An exposed hydrophobic surface ringed by polar groups poses a double problem: a binder has to cover the nonpolar side chains without stripping water from neighbours to which it offers nothing in return. Such a site lay on the target, a Powellomycetaceae protein containing a calcium/calmodulin-dependent protein kinase II association domain.

The target sequence: MPPLPSIFTDTKTEKVLIDLTAQLLQSIAHGDWDTYARLCSHDVTAFEPEAGEHQVQGLDFHKFFFDLDKSQSSPPPPYEDSTTGVSPALPPPTTTLVSPHVRFLSSDRTSALITYVRLVQRATPTGGVTIKNSQETRVWEWEKKDSAWKCVHVHRSNVNVPVPAVVQPAKKCPCKAKL

The starting minibinder, of 72 residues: MSPPTFNEAARRLVELAKNPKVLQLFVDLYYSPFDDEEIREALEEFFEENGFDDPEDLDILFFFVVILKRRR

A target helix presented Phe61, Phe64, Phe65 and Leu68 among polar residues, beside a loop running from Pro49 to Gln57. The binder met this surface with its first, second and fourth helices. All structures were modelled, and each outcome came from comparing predicted interfaces, with nothing measured.

With V27A, in the binder's second helix, predicted affinity rose sharply. Valine had rested against the target's Ser71, and alanine kept that contact while the binder settled into a new position and its Phe6 left the target's Val56. Removing the branched side chain probably let the helices fit together more comfortably. This variant became the current lead.

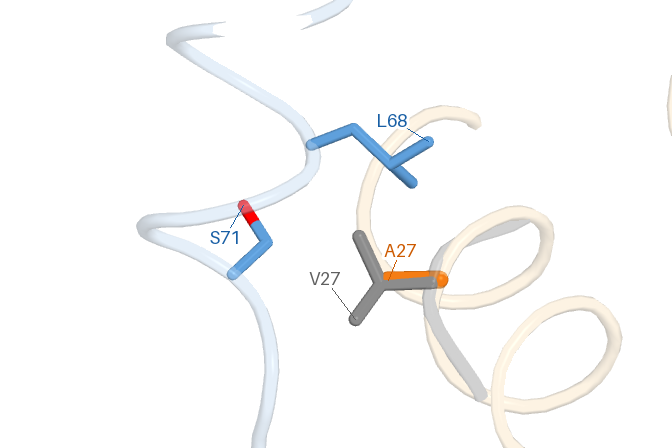
V27A near target Leu68 and Ser71, with the old binder laid onto the new pose, the old side chain gray, the new one orange and target residues blue. These views use one predicted model apiece and draw its polar contacts as dashes; the text follows the consensus of the predictions, so the two can differ.

The F64L variant, altered in the fourth helix, was predicted to bind more weakly than the current lead. The binder's phenylalanine had lain against the target's Phe61, whereas leucine found no lasting partner, presumably for lack of reach. A new contact between binder Leu23 and target Phe64 did not compensate, and phenylalanine stayed.

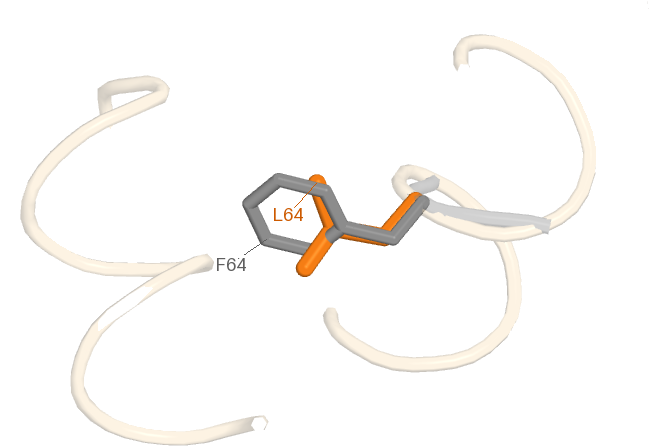
F64L, with the old binder overlaid on the new pose and no target residue near enough to draw.

Predicted affinity increased with I67F, also in the fourth helix. Isoleucine had only grazed the target's Pro162, but phenylalanine reached Ala51 and His54 in the target loop. The binder shifted, and its Arg71 exchanged a hydrogen bond to the backbone of target Pro49 for contact with Gly52. The broad ring seemed to cover enough loop surface to outweigh that lost bond, and I67F joined the current lead.

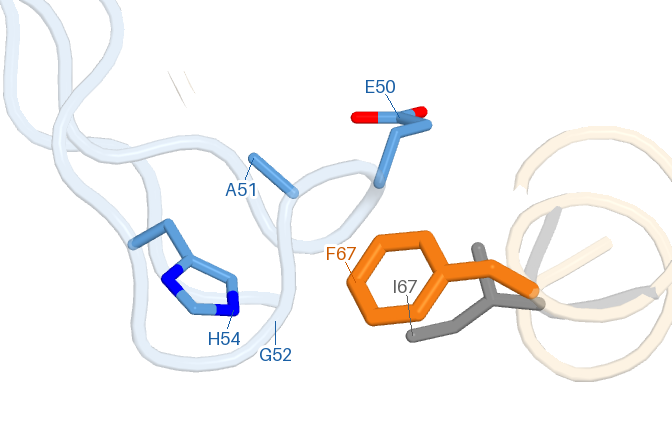
I67F beside target Glu50, Ala51, Gly52 and His54, with the old binder overlaid on the new pose.

Y30D, in the second helix, made predicted affinity fall and was discarded. Tyrosine had covered the target's Leu68; aspartate instead formed a hydrogen bond to its Gln72. Although binder Leu23 now touched target Leu68, and binder Ala27 touched Gln72, a small, strongly hydrated carboxylate was probably a poor replacement for a ring beside a hydrophobic patch.

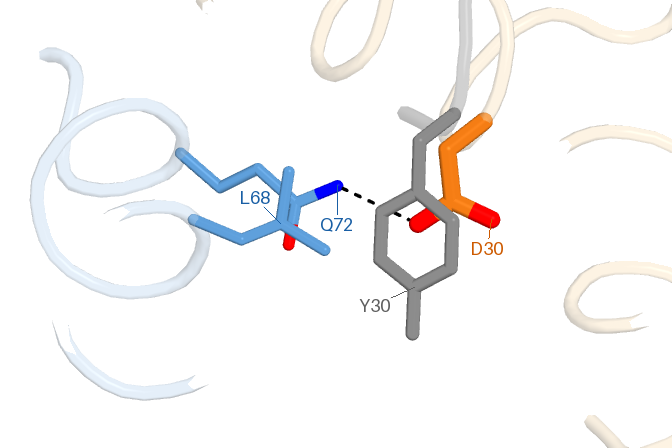
Y30D with target Leu68 and Gln72.

At the adjacent position, Y31F left predicted affinity essentially unchanged. In the current lead, the tyrosine lay against target Gln72 and hydrogen-bonded to Asp69. Phenylalanine gave up that bond, kept Gln72 and added target Leu68. Either the exposed hydrogen bond was worth little in competition with water, or the extra packing offset its loss. Tyrosine was retained.

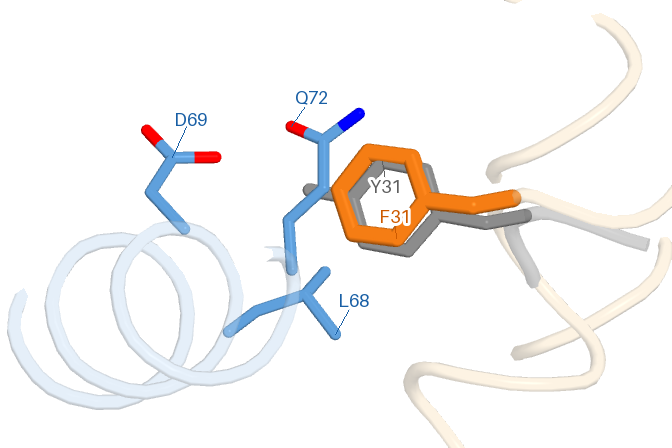
Y31F with target Leu68, Asp69 and Gln72.

The F64M variant was predicted to bind about as tightly as the current lead and was not adopted. Methionine preserved the fourth helix's contact with target Phe61, which leucine had lost. Together, the three side chains suggested that this position needed nonpolar reach more than aromaticity.

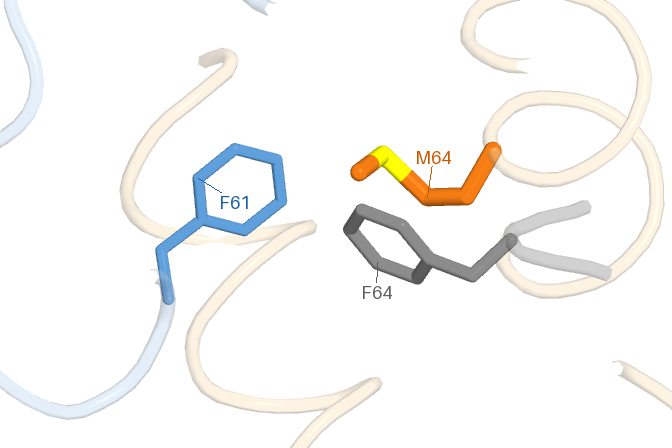
F64M with target Phe61.

Predicted affinity fell steeply with R70P, near the end of the fourth helix. Neither arginine nor proline held a persistent contact with the target, yet the binder moved and its neighbouring Arg71 came away from target Glu50 and Gly52. Proline lacks the amide hydrogen that helical bonding requires, so it probably distorted the turn that positioned Arg71. The substitution was dropped.

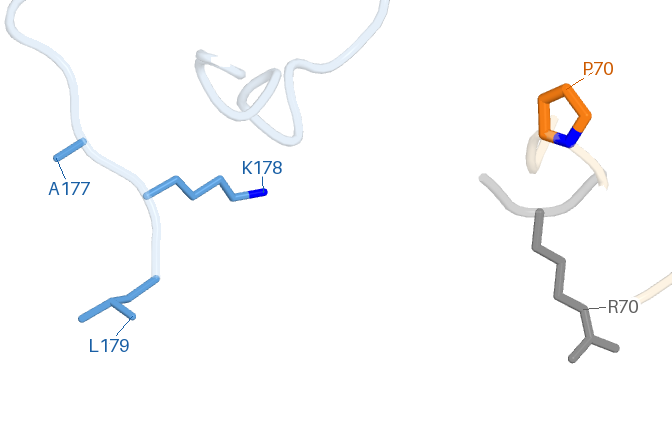
R70P with target Ala177, Lys178 and Leu179.

R70V made no appreciable difference to predicted affinity, and arginine remained. Valine likewise had no stable partner on the target. Since the positive charge could be removed without evident cost, the effect of proline was more plausibly a matter of backbone geometry.

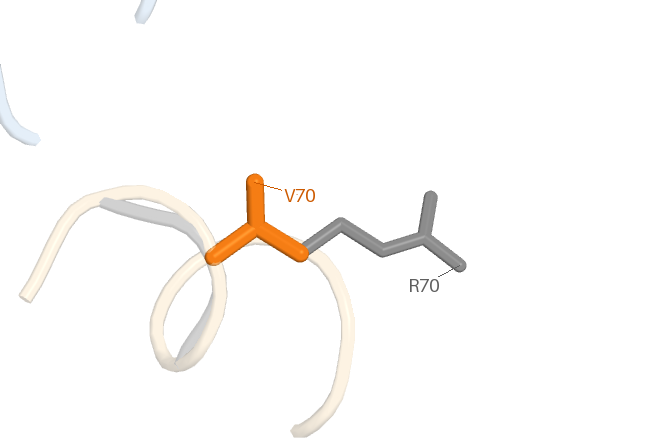
R70V, with the old binder overlaid on the new pose and no target residue within drawing distance.

In the first helix, N7Q gave a variant predicted to bind more tightly, which became the current lead. Asparagine had hydrogen-bonded to the backbone of target Gln55 and Gln57. Glutamine kept the bond to Gln55 and still lay against Gln57, but no longer bonded to it. These contacts did not explain the gain, although the extra methylene may have allowed a more relaxed approach to the loop.

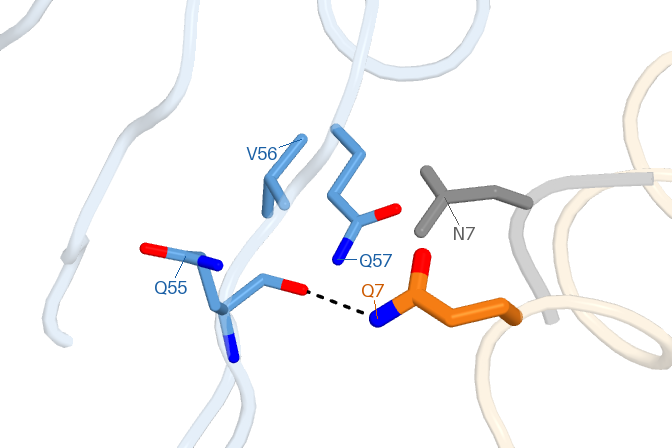
N7Q with target Gln55, Val56 and Gln57.

Predicted affinity decreased with the neighbouring substitution F6H. Phenylalanine had rested on target His54. Histidine instead touched target Ala51 and Gly52 and hydrogen-bonded to the backbone of Glu50 and Pro164, while its own backbone bonded to that of Ala165. The repositioned binder gained other contacts too, but its Gln7, Phe64 and Phe67 parted from target Gln57, Phe61 and Ala51, respectively. The new polar bonds apparently did not repay the disturbed packing, and phenylalanine was kept.

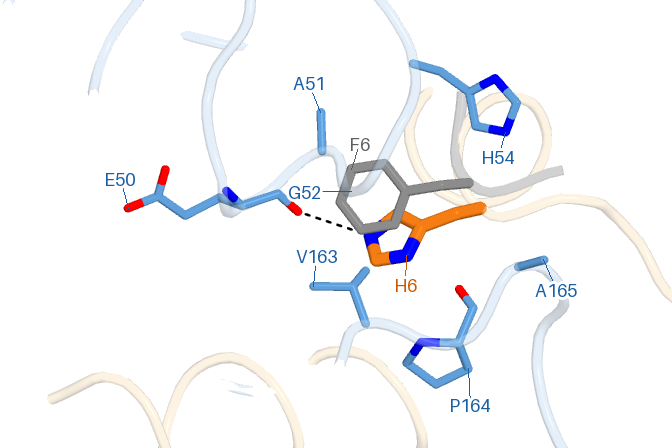
F6H among target Glu50, Ala51, Gly52, His54 and Val163 to Ala165, with the old binder overlaid on the new pose.

After L23I, in the second helix, predicted affinity held level. Leucine had touched target Asp67, and isoleucine reached both Asp67 and the target's Phe64 as the binder shifted. The position seemed to accept either branching pattern, with no net benefit from the added contact, so leucine stayed.

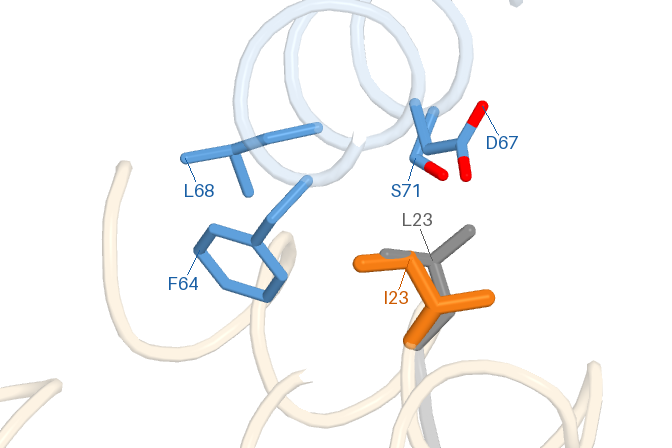
L23I near target Phe64, Asp67, Leu68 and Ser71, with the old binder overlaid on the new pose.

Y31F, now made in the current lead containing Gln7, again left predicted affinity much as it was. This time both rings lay against target Leu68 and Gln72, so the contacts differed only in tyrosine's hydrogen bond to Asp69. This cleaner comparison suggested that the hydroxyl contributed little. The substitution was not carried forward.

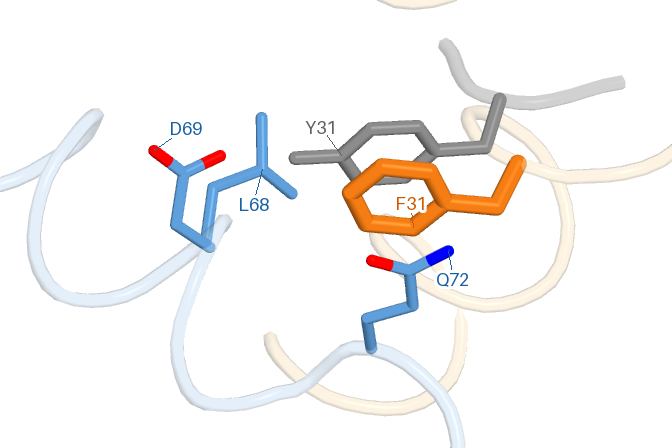
Y31F alongside target Leu68, Asp69 and Gln72.

The first-helix variant V14A was predicted to bind neither more tightly nor more weakly. Valine had touched target Asp60 and Phe61, while alanine reached only Asp60. As the binder moved, its Gln7 gained contact with target Val56 and a hydrogen bond to the Gln57 backbone, and its Tyr31 lost the bond to target Asp69. Gains and losses may have cancelled, and valine remained.

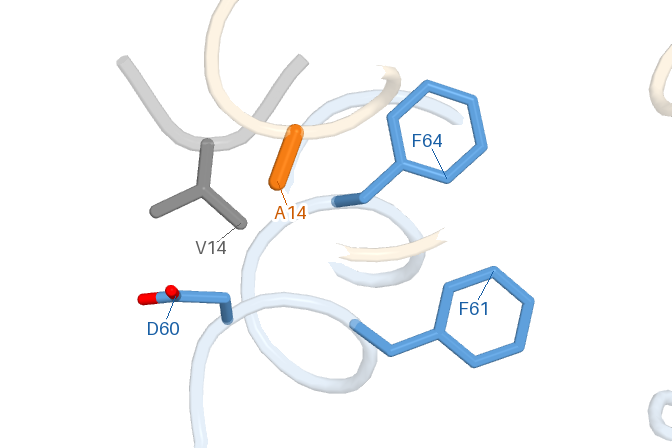
V14A with target Asp60, Phe61 and Phe64.

With V14H, predicted affinity fell, leaving the current lead in place. Histidine lay against target Asp60 and Lys63 and missed Phe61. Binder Gln7 and Tyr31 changed just as they had with alanine, but here binder Ala10 also lost target Phe61. The larger, more polar ring probably held this stretch of helix away from that phenylalanine.

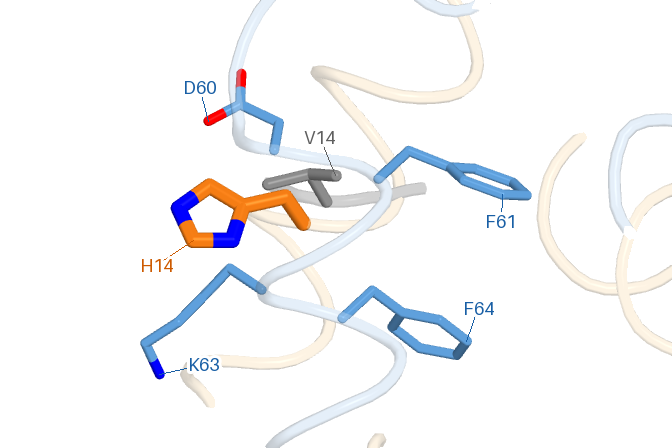
V14H with target Asp60, Phe61, Lys63 and Phe64.

Q7M had little effect on predicted affinity and was not adopted. Methionine lay against target Val56, replacing glutamine's hydrogen bond to the Gln55 backbone and its contact with Gln57. Nonpolar packing could apparently stand in for the polar interaction. Both side chains are longer than asparagine, consistent with length mattering more here than hydrogen bonding.

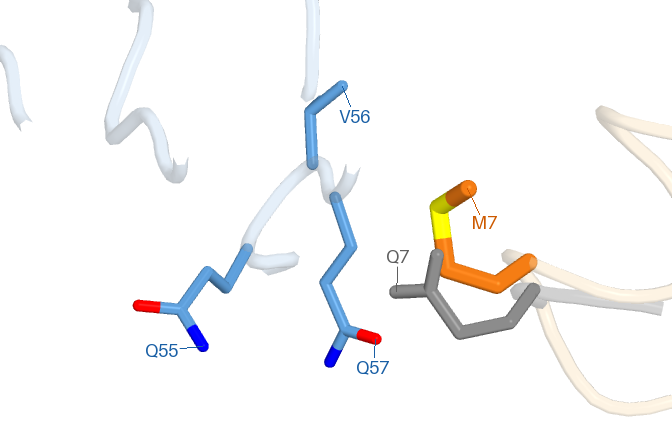
Q7M with target Gln55, Val56 and Gln57.

The best design overall was V27A/I67F/N7Q, which had a confidently modelled interface and was predicted to bind much more tightly than the starting minibinder.

Its sequence: MSPPTFQEAARRLVELAKNPKVLQLFADLYYSPFDDEEIREALEEFFEENGFDDPEDLDILFFFVVFLKRRR

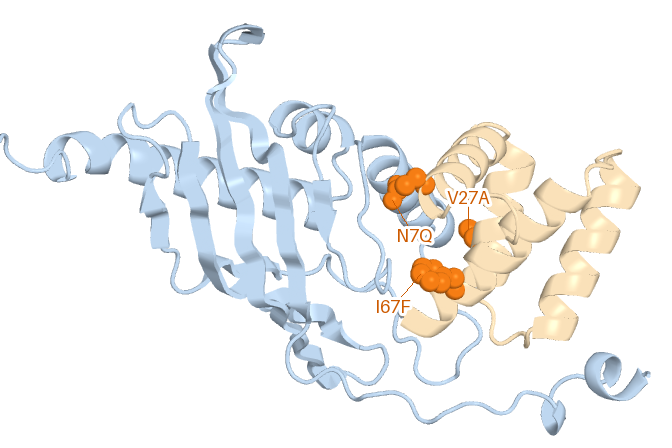
The final complex, with the target pale blue, the binder pale orange and the side chains introduced by V27A/I67F/N7Q as orange spheres.

The predictions favored a binder that covered the target's hydrophobic helix closely. Binder Ala10, Val14 and Phe64 met target Phe61; binder Leu13, Ala17 and Phe26 met target Phe64; binder Phe26, Tyr30 and Tyr31 met target Leu68; and binder Leu68 met target Phe65. Several of these positions were never varied, so their importance was inferred from contacts alone. Among the binder positions tested, the preference was for a small side chain at 27, an aromatic ring at 30 and a far-reaching nonpolar residue, phenylalanine or methionine, at 64. Against the target loop, the predictions favored phenylalanine at 6 and 67 and a longer, flexible side chain, glutamine or methionine, at 7.

There was latitude for leucine or isoleucine at binder position 23, tyrosine or phenylalanine at 31, and valine or alanine at 14. The predictions went against histidine at 6 or 14, aspartate at 30, leucine at 64 and especially proline at 70. More generally, they favored keeping helices regular and existing packing intact over adding hydrogen bonds at the polar rim.